Researcher: What surface does this nanobody cover on its target, a bacterial DUF5615 domain-containing protein?

The target sequence is: MKLLLDENLSDRIVSRIIDLYPDSKHVKTLGLINTDDTVIWNYAKTHGFIIVSKDSDFHQRSLLYGHPPKFIYLRVGNCPTSLIIQTLRDNRDTITQFEGRHTESLLILTSGKAAAQG

The starting binder is: DVQLVESGGGLVQPGGSLRLSCAASGFPGFIYIMGWFRQAPGKEREFIGAILTEIGERFYAVSEKGRFTISRDNSKNTLYLQMNSLRPEDTAVYYCAAAEAGGAFRSGGAYWGQGTLVTVSS

Predicted complex (target, then binder):
């Protein structure tokens, strides 16, 4: 399964997750920075990507239209890139199950591992 | 059985206001999102706005221009649509929709009410 990371996420994330998500890309690598979200949406649809973003526009598109493409919505607020990497790595099994479920178009990830419990 | 029951539609004059209600029941899982759509005669169903049930975040179609407000009563699992400054072009059947986590409104993961008619006319 391959992820397409939006310009609001660091392009350096791809190298830190490629072992779990081979063929994943950032929009910068594809020359799609400063590009209309419709273009990015259609690119992901055509090329079989799951979009990963914090952008509410992709969230709204997913809720309205469903997959393809599937969308992973990161509801993490302002957080370090390391937390985003950790979130994608820790949720690999969840994301794998999500990809396989034909009725599911949207996955919400709120954080990596929970803050200290206790 | 899953049910979404809209109410509050009716005839209203231009410039008037209406509040629509949608009561949800019978969902086997957590309702992630609820929203309002409308369909005028001969037109495709149009998104109005939605609310994320857990955090209360709302988003609206750009065409609404701030005239419509979505709210939800968490204790009664009831969605509301407050419509102000109504115009004849707002005449439509208004539908409530809901989806559990992972679903989308325009996919197999959503449930729909039967709709309530709003007519805006002199």

Modeller: It covers a helical stretch bearing target His59, Gln60, Leu63, Leu64 and Tyr65, plus nearby strands and loops. Numbering runs sequentially along each chain, with no antibody scheme. All structures and binding effects here are predictions, and experiments might show otherwise. Every substitution is in the binder, and each mutant is compared with the parent, the best design so far.

Researcher: Would glutamine in place of Leu52, leucine in place of Phe59 and isoleucine in place of Gly102 be expected to raise or lower binding?

Modeller: Lower it sharply, by prediction. In the parent, Leu52 rests against target His59, Phe59 covers target Gln60 and Leu63, and Gly102 forms backbone hydrogen bonds with target Ser105 and Leu106. A branched side chain might crowd that backbone pairing, but the mutant cannot be placed reliably.

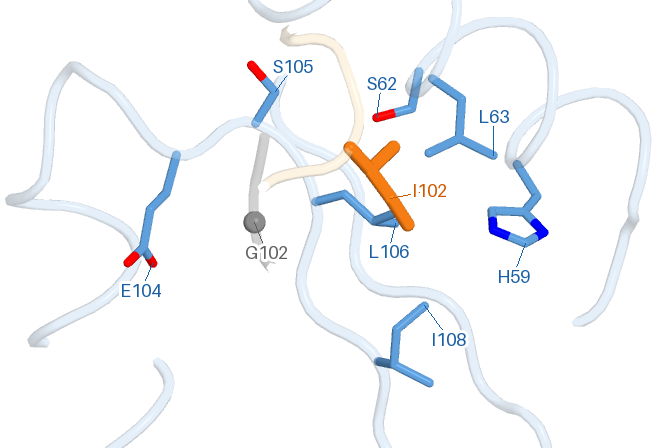
Isoleucine in place of Gly102, overlaid on the parent's pose near target Ser105 and Leu106, with the old residue gray, the new orange and the target's blue. These views use one predicted model apiece and draw its polar contacts as dashes; the text follows the consensus of the predictions, so the two can differ.

Researcher: Rate glutamate in place of Tyr32 with histidine in place of Phe105.

Modeller: Very harmful, most likely. The parent's Tyr32 hydrogen-bonds to target His59, and its Phe105 pairs backbones with target Leu63. No dependable pose emerges, though both replacements are more polar and may suit this leucine-rich surface poorly.

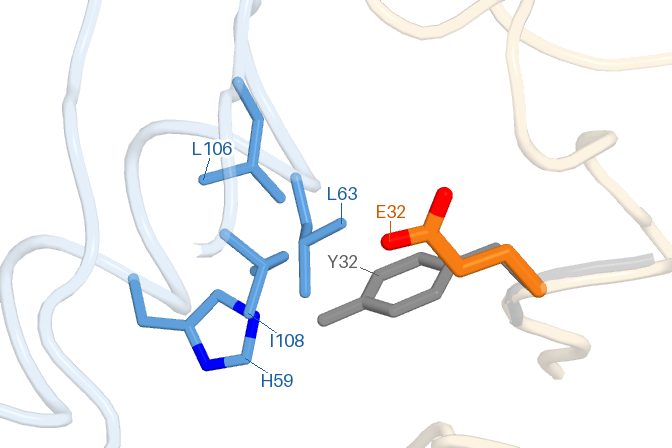
Glutamate in place of Tyr32, overlaid on the parent's pose near target His59 and Leu63.

Researcher: Is histidine in place of Phe105 with leucine in place of Ser107 a gain or a loss?

Modeller: Seemingly a large loss in predicted binding. Binder Ser107 only grazes target Ser105, so it has little contact to lose. The mutant's placement is uncertain, and either substitution could be responsible.

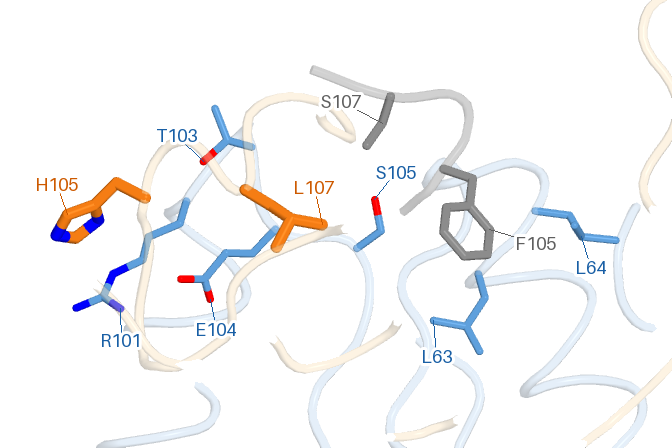
Histidine in place of Phe105 and leucine in place of Ser107, overlaid on the parent's pose near target Leu63, Leu64 and Ser105.

Researcher: Say what glutamate in place of Ile55 with histidine in place of Phe105 does to the interaction.

Modeller: It greatly loosens the modelled interaction, leaving no trustworthy pose. Binder Ile55 starts out just brushing target Arg75. Histidine at binder position 105 now accompanies three large losses, which casts suspicion on it, although it never appears alone.

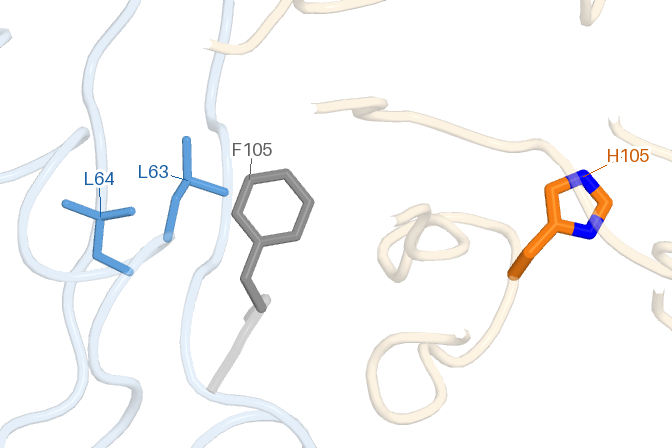
Histidine in place of Phe105, overlaid on the parent's pose near target Leu63 and Leu64.

Researcher: Would glutamate in place of Tyr32, serine in place of Leu52 and lysine in place of Gly102 raise or lower binding?

Modeller: Lower it greatly, the prediction says. Binder Tyr32 and Leu52 both engage target His59, and smaller polar residues may leave it uncovered. The new contacts are too uncertain to confirm that.

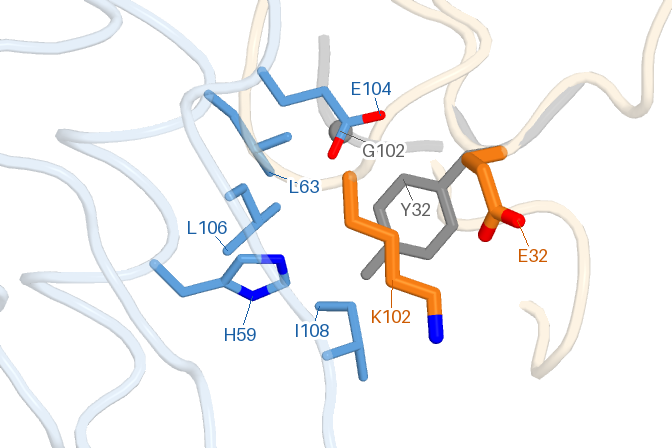
Lysine in place of Gly102 and glutamate in place of Tyr32, overlaid on the parent's pose near target His59 and Leu106.

Researcher: Rate aspartate in place of Phe59, lysine in place of Gly102 and tyrosine in place of Gly103.

Modeller: Very harmful to predicted binding, with no settled pose. Aspartate would put a charge where the binder's ring covers target Leu63. The binder's CDR3 loop also gives up two flexible glycines, one paired with the target backbone, which may alter its shape.

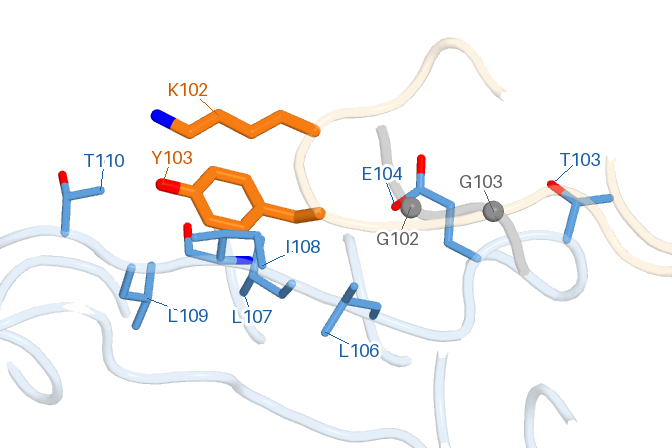
Tyrosine in place of Gly103 and lysine in place of Gly102, overlaid on the parent's pose near target Thr103, Glu104 and Leu106.

Researcher: Is glutamate in place of Ile55 with arginine in place of Gly102 a gain or a loss?

Modeller: A predicted loss, though milder than the preceding ones. The mutant's contacts are unresolved. Every replacement of binder Gly102 so far accompanies a loss, perhaps because its close approach to target Ser105 and Leu106 favors glycine.

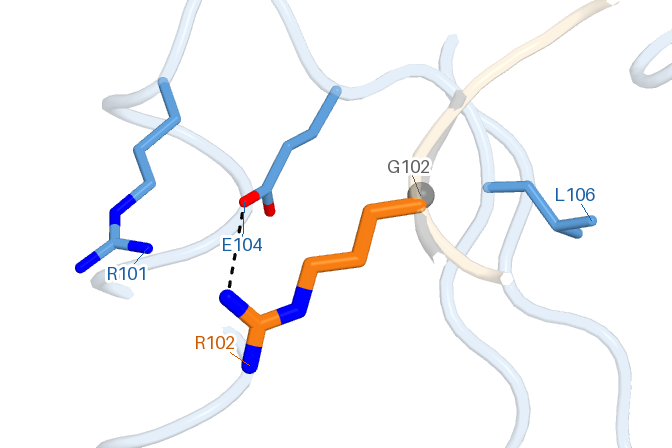
Arginine in place of Gly102, with target Arg101, Glu104 and Leu106.

Researcher: Say what glutamate in place of Leu52, serine in place of Gly103 and glycine in place of Ala104 do.

Modeller: Nothing notable; the predicted interaction holds. In a shifted pose, binder position 52 trades target His59 for a salt bridge with target Arg75, which binder Tyr32 also hydrogen-bonds. Binder position 104 largely releases target Leu63, and binder Arg106 loses its backbone bond to target Leu64. Gains and losses appear to cancel.

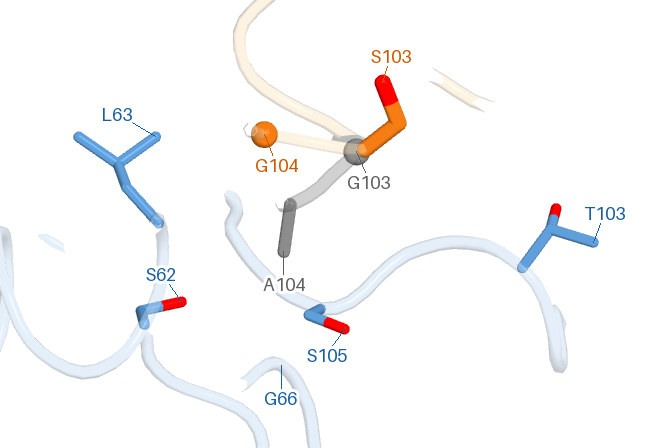
Glycine in place of Ala104 and serine in place of Gly103, with target Leu63 and Thr103.

Researcher: Would glutamate in place of Ile55, arginine in place of Glu57 and isoleucine in place of Arg106 raise or lower binding?

Modeller: Neither; expected binding stays about the same. Binder Ile106 keeps arginine's contacts with target Leu64 and Tyr65, suggesting they need no charge. Binder Arg57 gains a hydrogen bond to target His59 and binder Ser107 bonds to target Tyr65, but binder Ala104 comes off target Leu63. The new glutamate only skims target Arg75.

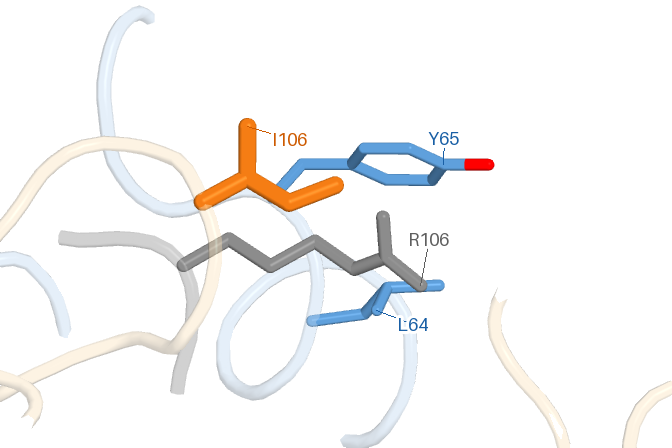
Isoleucine in place of Arg106, with target Leu64 and Tyr65.

Researcher: Rate leucine in place of Ile55, aspartate in place of Glu57 and serine in place of Phe59.

Modeller: Neutral, most likely. The binder shifts: its Leu55 meets target Ile108 and Ala115, its Asp57 forms a salt bridge with target Arg75, and its Ser59 hydrogen-bonds to target Gln60. However, target Leu63 loses packing from binder positions 33, 59 and 104, which may offset those additions.

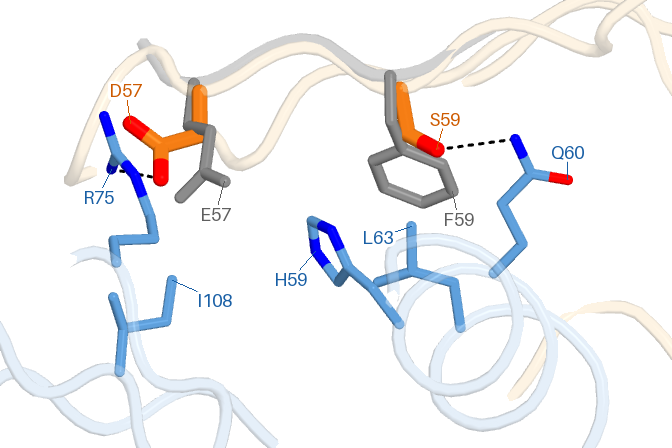
Aspartate in place of Glu57 and serine in place of Phe59, with the parent overlaid on the new pose near target Gln60, Leu63 and Arg75.

Researcher: Is valine in place of Ile33 with glutamate in place of Ile55 a gain or a loss?

Modeller: Seemingly a large gain in predicted binding, and this mutant becomes the parent. Binder Val33 still sits against target Leu63, while binder Glu55 forms a salt bridge with target Arg75. That charge pairing is a plausible contributor, but the same glutamate appears in three earlier mutants without benefit. Their other substitutions may have masked it, or the smaller valine may help it settle.

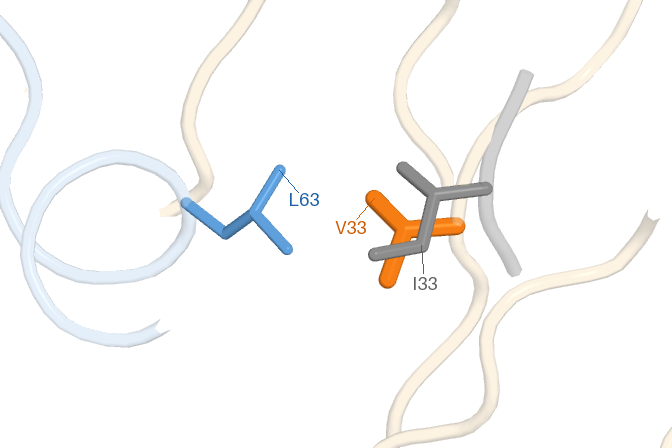
Valine in place of Ile33, with target Leu63.

Researcher: Say what arginine in place of Phe105 with lysine in place of Arg106 does.

Modeller: It severely loosens the computed interaction. In this parent, both positions bond to the target backbone and lie against target Leu64. Lysine preserves the existing charge, whereas arginine replaces a hydrophobic ring, making it the likelier culprit, though there is no reliable pose to check.

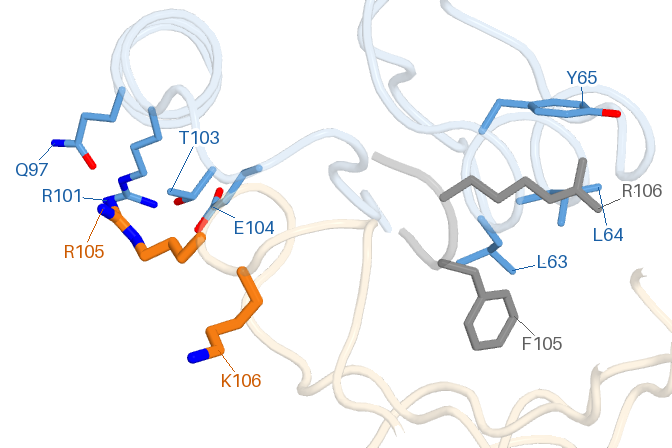
Arginine in place of Phe105 and lysine in place of Arg106, overlaid on the parent's pose near target Leu63, Leu64 and Tyr65.

Researcher: Would glutamate in place of Tyr32, aspartate in place of Leu52 and leucine in place of Arg106 raise or lower binding?

Modeller: Lower it steeply, by prediction. The parent's Tyr32 now lies across target His59, Leu63, Leu106 and Ile108, a mostly nonpolar patch that glutamate would probably cover badly. Aspartate adds another charge nearby. Where the mutant sits is unclear.

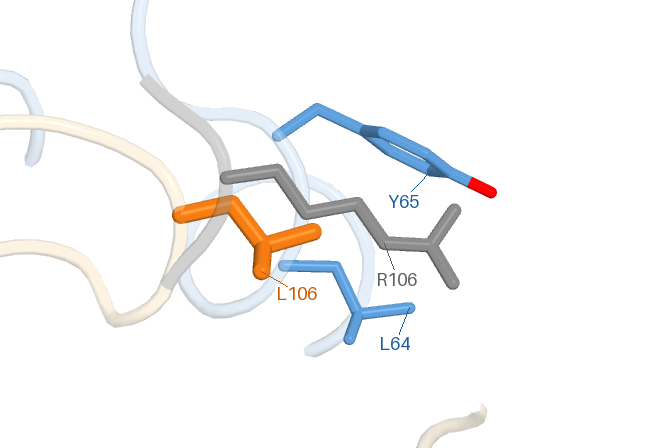
Leucine in place of Arg106, with target Leu64 and Tyr65.

Researcher: Rate glycine in place of Ala104 with isoleucine in place of Arg106.

Modeller: Very harmful, most likely, with no convincing pose. Glycine removes the methyl group touching target Leu63 and may slacken the loop. Yet each substitution appeared earlier in a neutral mutant, so the contacts don't explain the size of this loss.

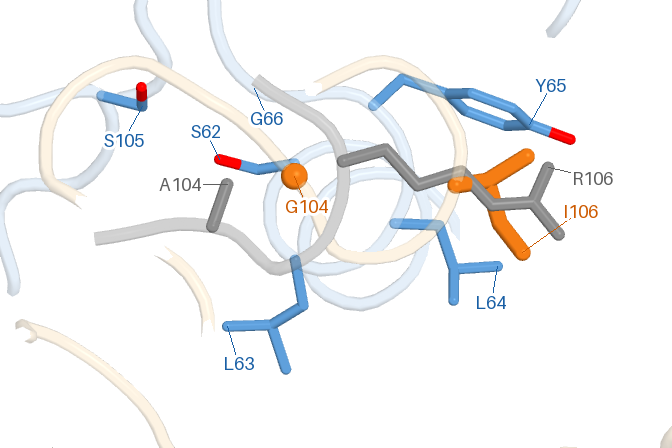
Isoleucine in place of Arg106 and glycine in place of Ala104, with target Leu63, Leu64 and Tyr65.

Researcher: Are arginine in place of Ala101, tyrosine in place of Gly103 and leucine in place of Arg106 a gain or a loss?

Modeller: A predicted gain, and all three carry forward into the new parent. Binder Tyr103 lies against target Thr103 and Glu104, providing surface that glycine lacks. Binder Leu106 keeps the backbone bond to target Leu64 and the packing against target Leu64 and Tyr65, suitable partners for a nonpolar side chain. Binder Arg101 makes only glancing contact, and binder Gly102 gains backbone bonding to target Leu106. No single substitution can take the credit.

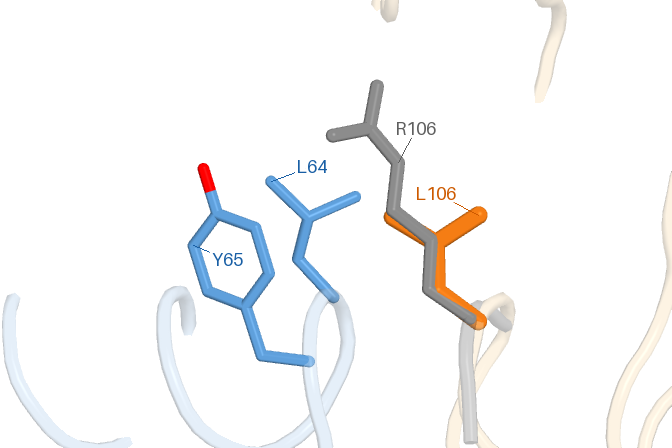
Leucine in place of Arg106, with target Leu64 and Tyr65.

Researcher: Say what arginine in place of Phe59, lysine in place of Phe105 and threonine in place of Ser107 do.

Modeller: They greatly loosen the predicted interaction. Two binder rings that cover target Leu63 and Leu64 become positively charged chains. Burying charge against leucines is probably costly, though the mutant's geometry remains undetermined.

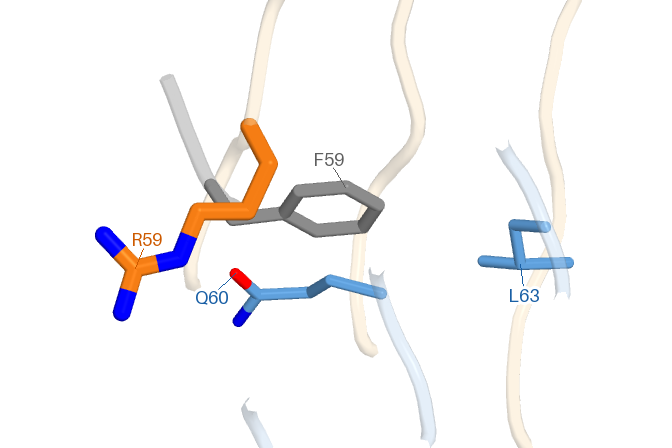
Arginine in place of Phe59, with target Gln60 and Leu63.

Researcher: Would leucine in place of Phe59 with valine in place of Arg101 be expected to raise or lower binding?

Modeller: Lower it, most likely. Binder Val101 gains packing against target Ile108, but binder Leu59 reaches only target Gln60, giving up target Leu63, as does binder Ala104. Uncovering that leucine seems to outweigh the new contact.

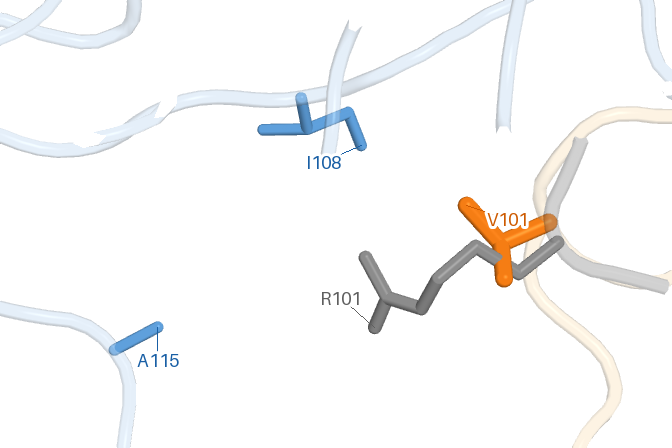
Valine in place of Arg101, with target Ile108 and Ala115.

Researcher: Rate glutamate in place of Leu52, glycine in place of Ala104 and isoleucine in place of binder Leu106.

Modeller: Harmful, by prediction. Binder Glu52 stays against target His59 and adds a salt bridge with target Arg75. But binder Gly104 scarcely reaches target Leu63, and binder Ile106 loses both target Tyr65 and the backbone bond to target Leu64. Isoleucine kept those contacts in an earlier mutant retaining binder Ala104, so the combination may be the trouble.

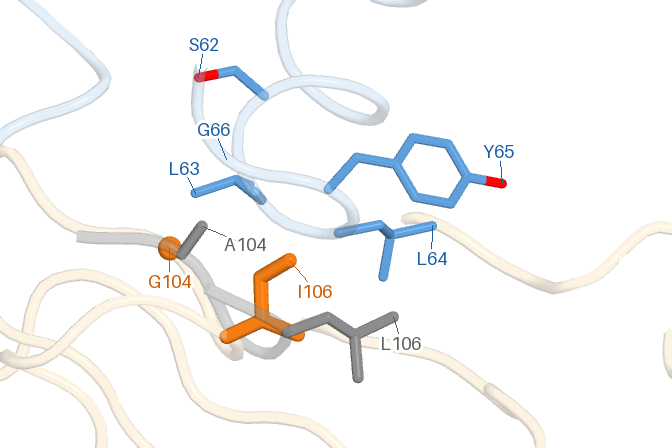
Isoleucine in place of binder Leu106 and glycine in place of Ala104, with target Leu63, Leu64 and Tyr65.

Researcher: Are phenylalanine in place of Tyr32, leucine in place of Val33 and phenylalanine in place of Leu52 a gain or a loss?

Modeller: Seemingly a large loss in modelled binding. Binder Phe32 lacks tyrosine's hydroxyl and keeps no stable contact, while binder Phe52 moves onto target Leu63, which binder Leu33 hardly meets. The pose shifts, binder Glu57 replaces Glu55 at target Arg75, and binder Gly102 loses its backbone bonds. The added bulk may push the binder out of register.

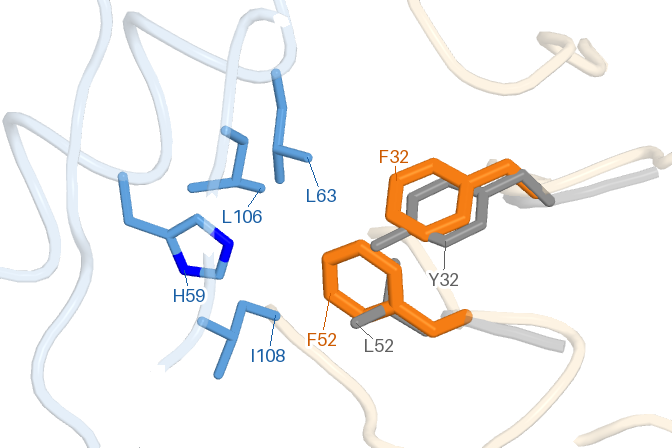
Phenylalanine in place of both Tyr32 and Leu52, with the parent overlaid on the new pose near target His59 and Leu63.

Researcher: Which design comes out best overall?

Modeller: The binder carrying Val33, Glu55, Arg101, Tyr103 and Leu106. It is predicted to bind far better than the start, with moderate confidence in its interface.

Its sequence is: DVQLVESGGGLVQPGGSLRLSCAASGFPGFIYVMGWFRQAPGKEREFIGAILTEEGERFYAVSEKGRFTISRDNSKNTLYLQMNSLRPEDTAVYYCAAAERGYAFLSGGAYWGQGTLVTVSS

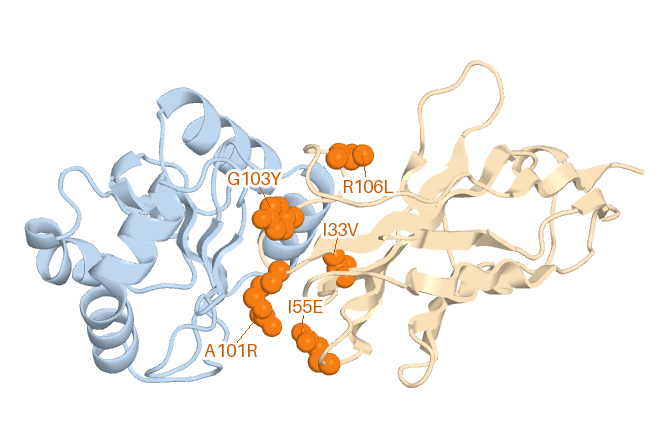
The whole final complex, with the target pale blue, the binder pale orange and side chains differing from the start as orange spheres.

Researcher: What does this target want from a binder?

Modeller: The predictions favor nonpolar cover over its helix: binder Val33, Phe59 and Ala104 on target Leu63, and binder Phe37, Phe47, Phe105 and Leu106 on target Leu64. Target His59 suits binder Tyr32, which both packs and hydrogen-bonds, with binder Leu52 alongside. Around that core, they favor acidic binder Glu54 and Glu55 facing target Arg75, glycine at binder position 102 for backbone pairing, and possibly an aromatic ring at binder position 103.

They disfavor charge at binder positions 32, 59 and 105, histidine at 105, large side chains at 102, and extra bulk at 33 and 52 together. These are inferences from combined substitutions, but one pattern recurs: new polar contacts bring no predicted gain when packing on target Leu63 is given up.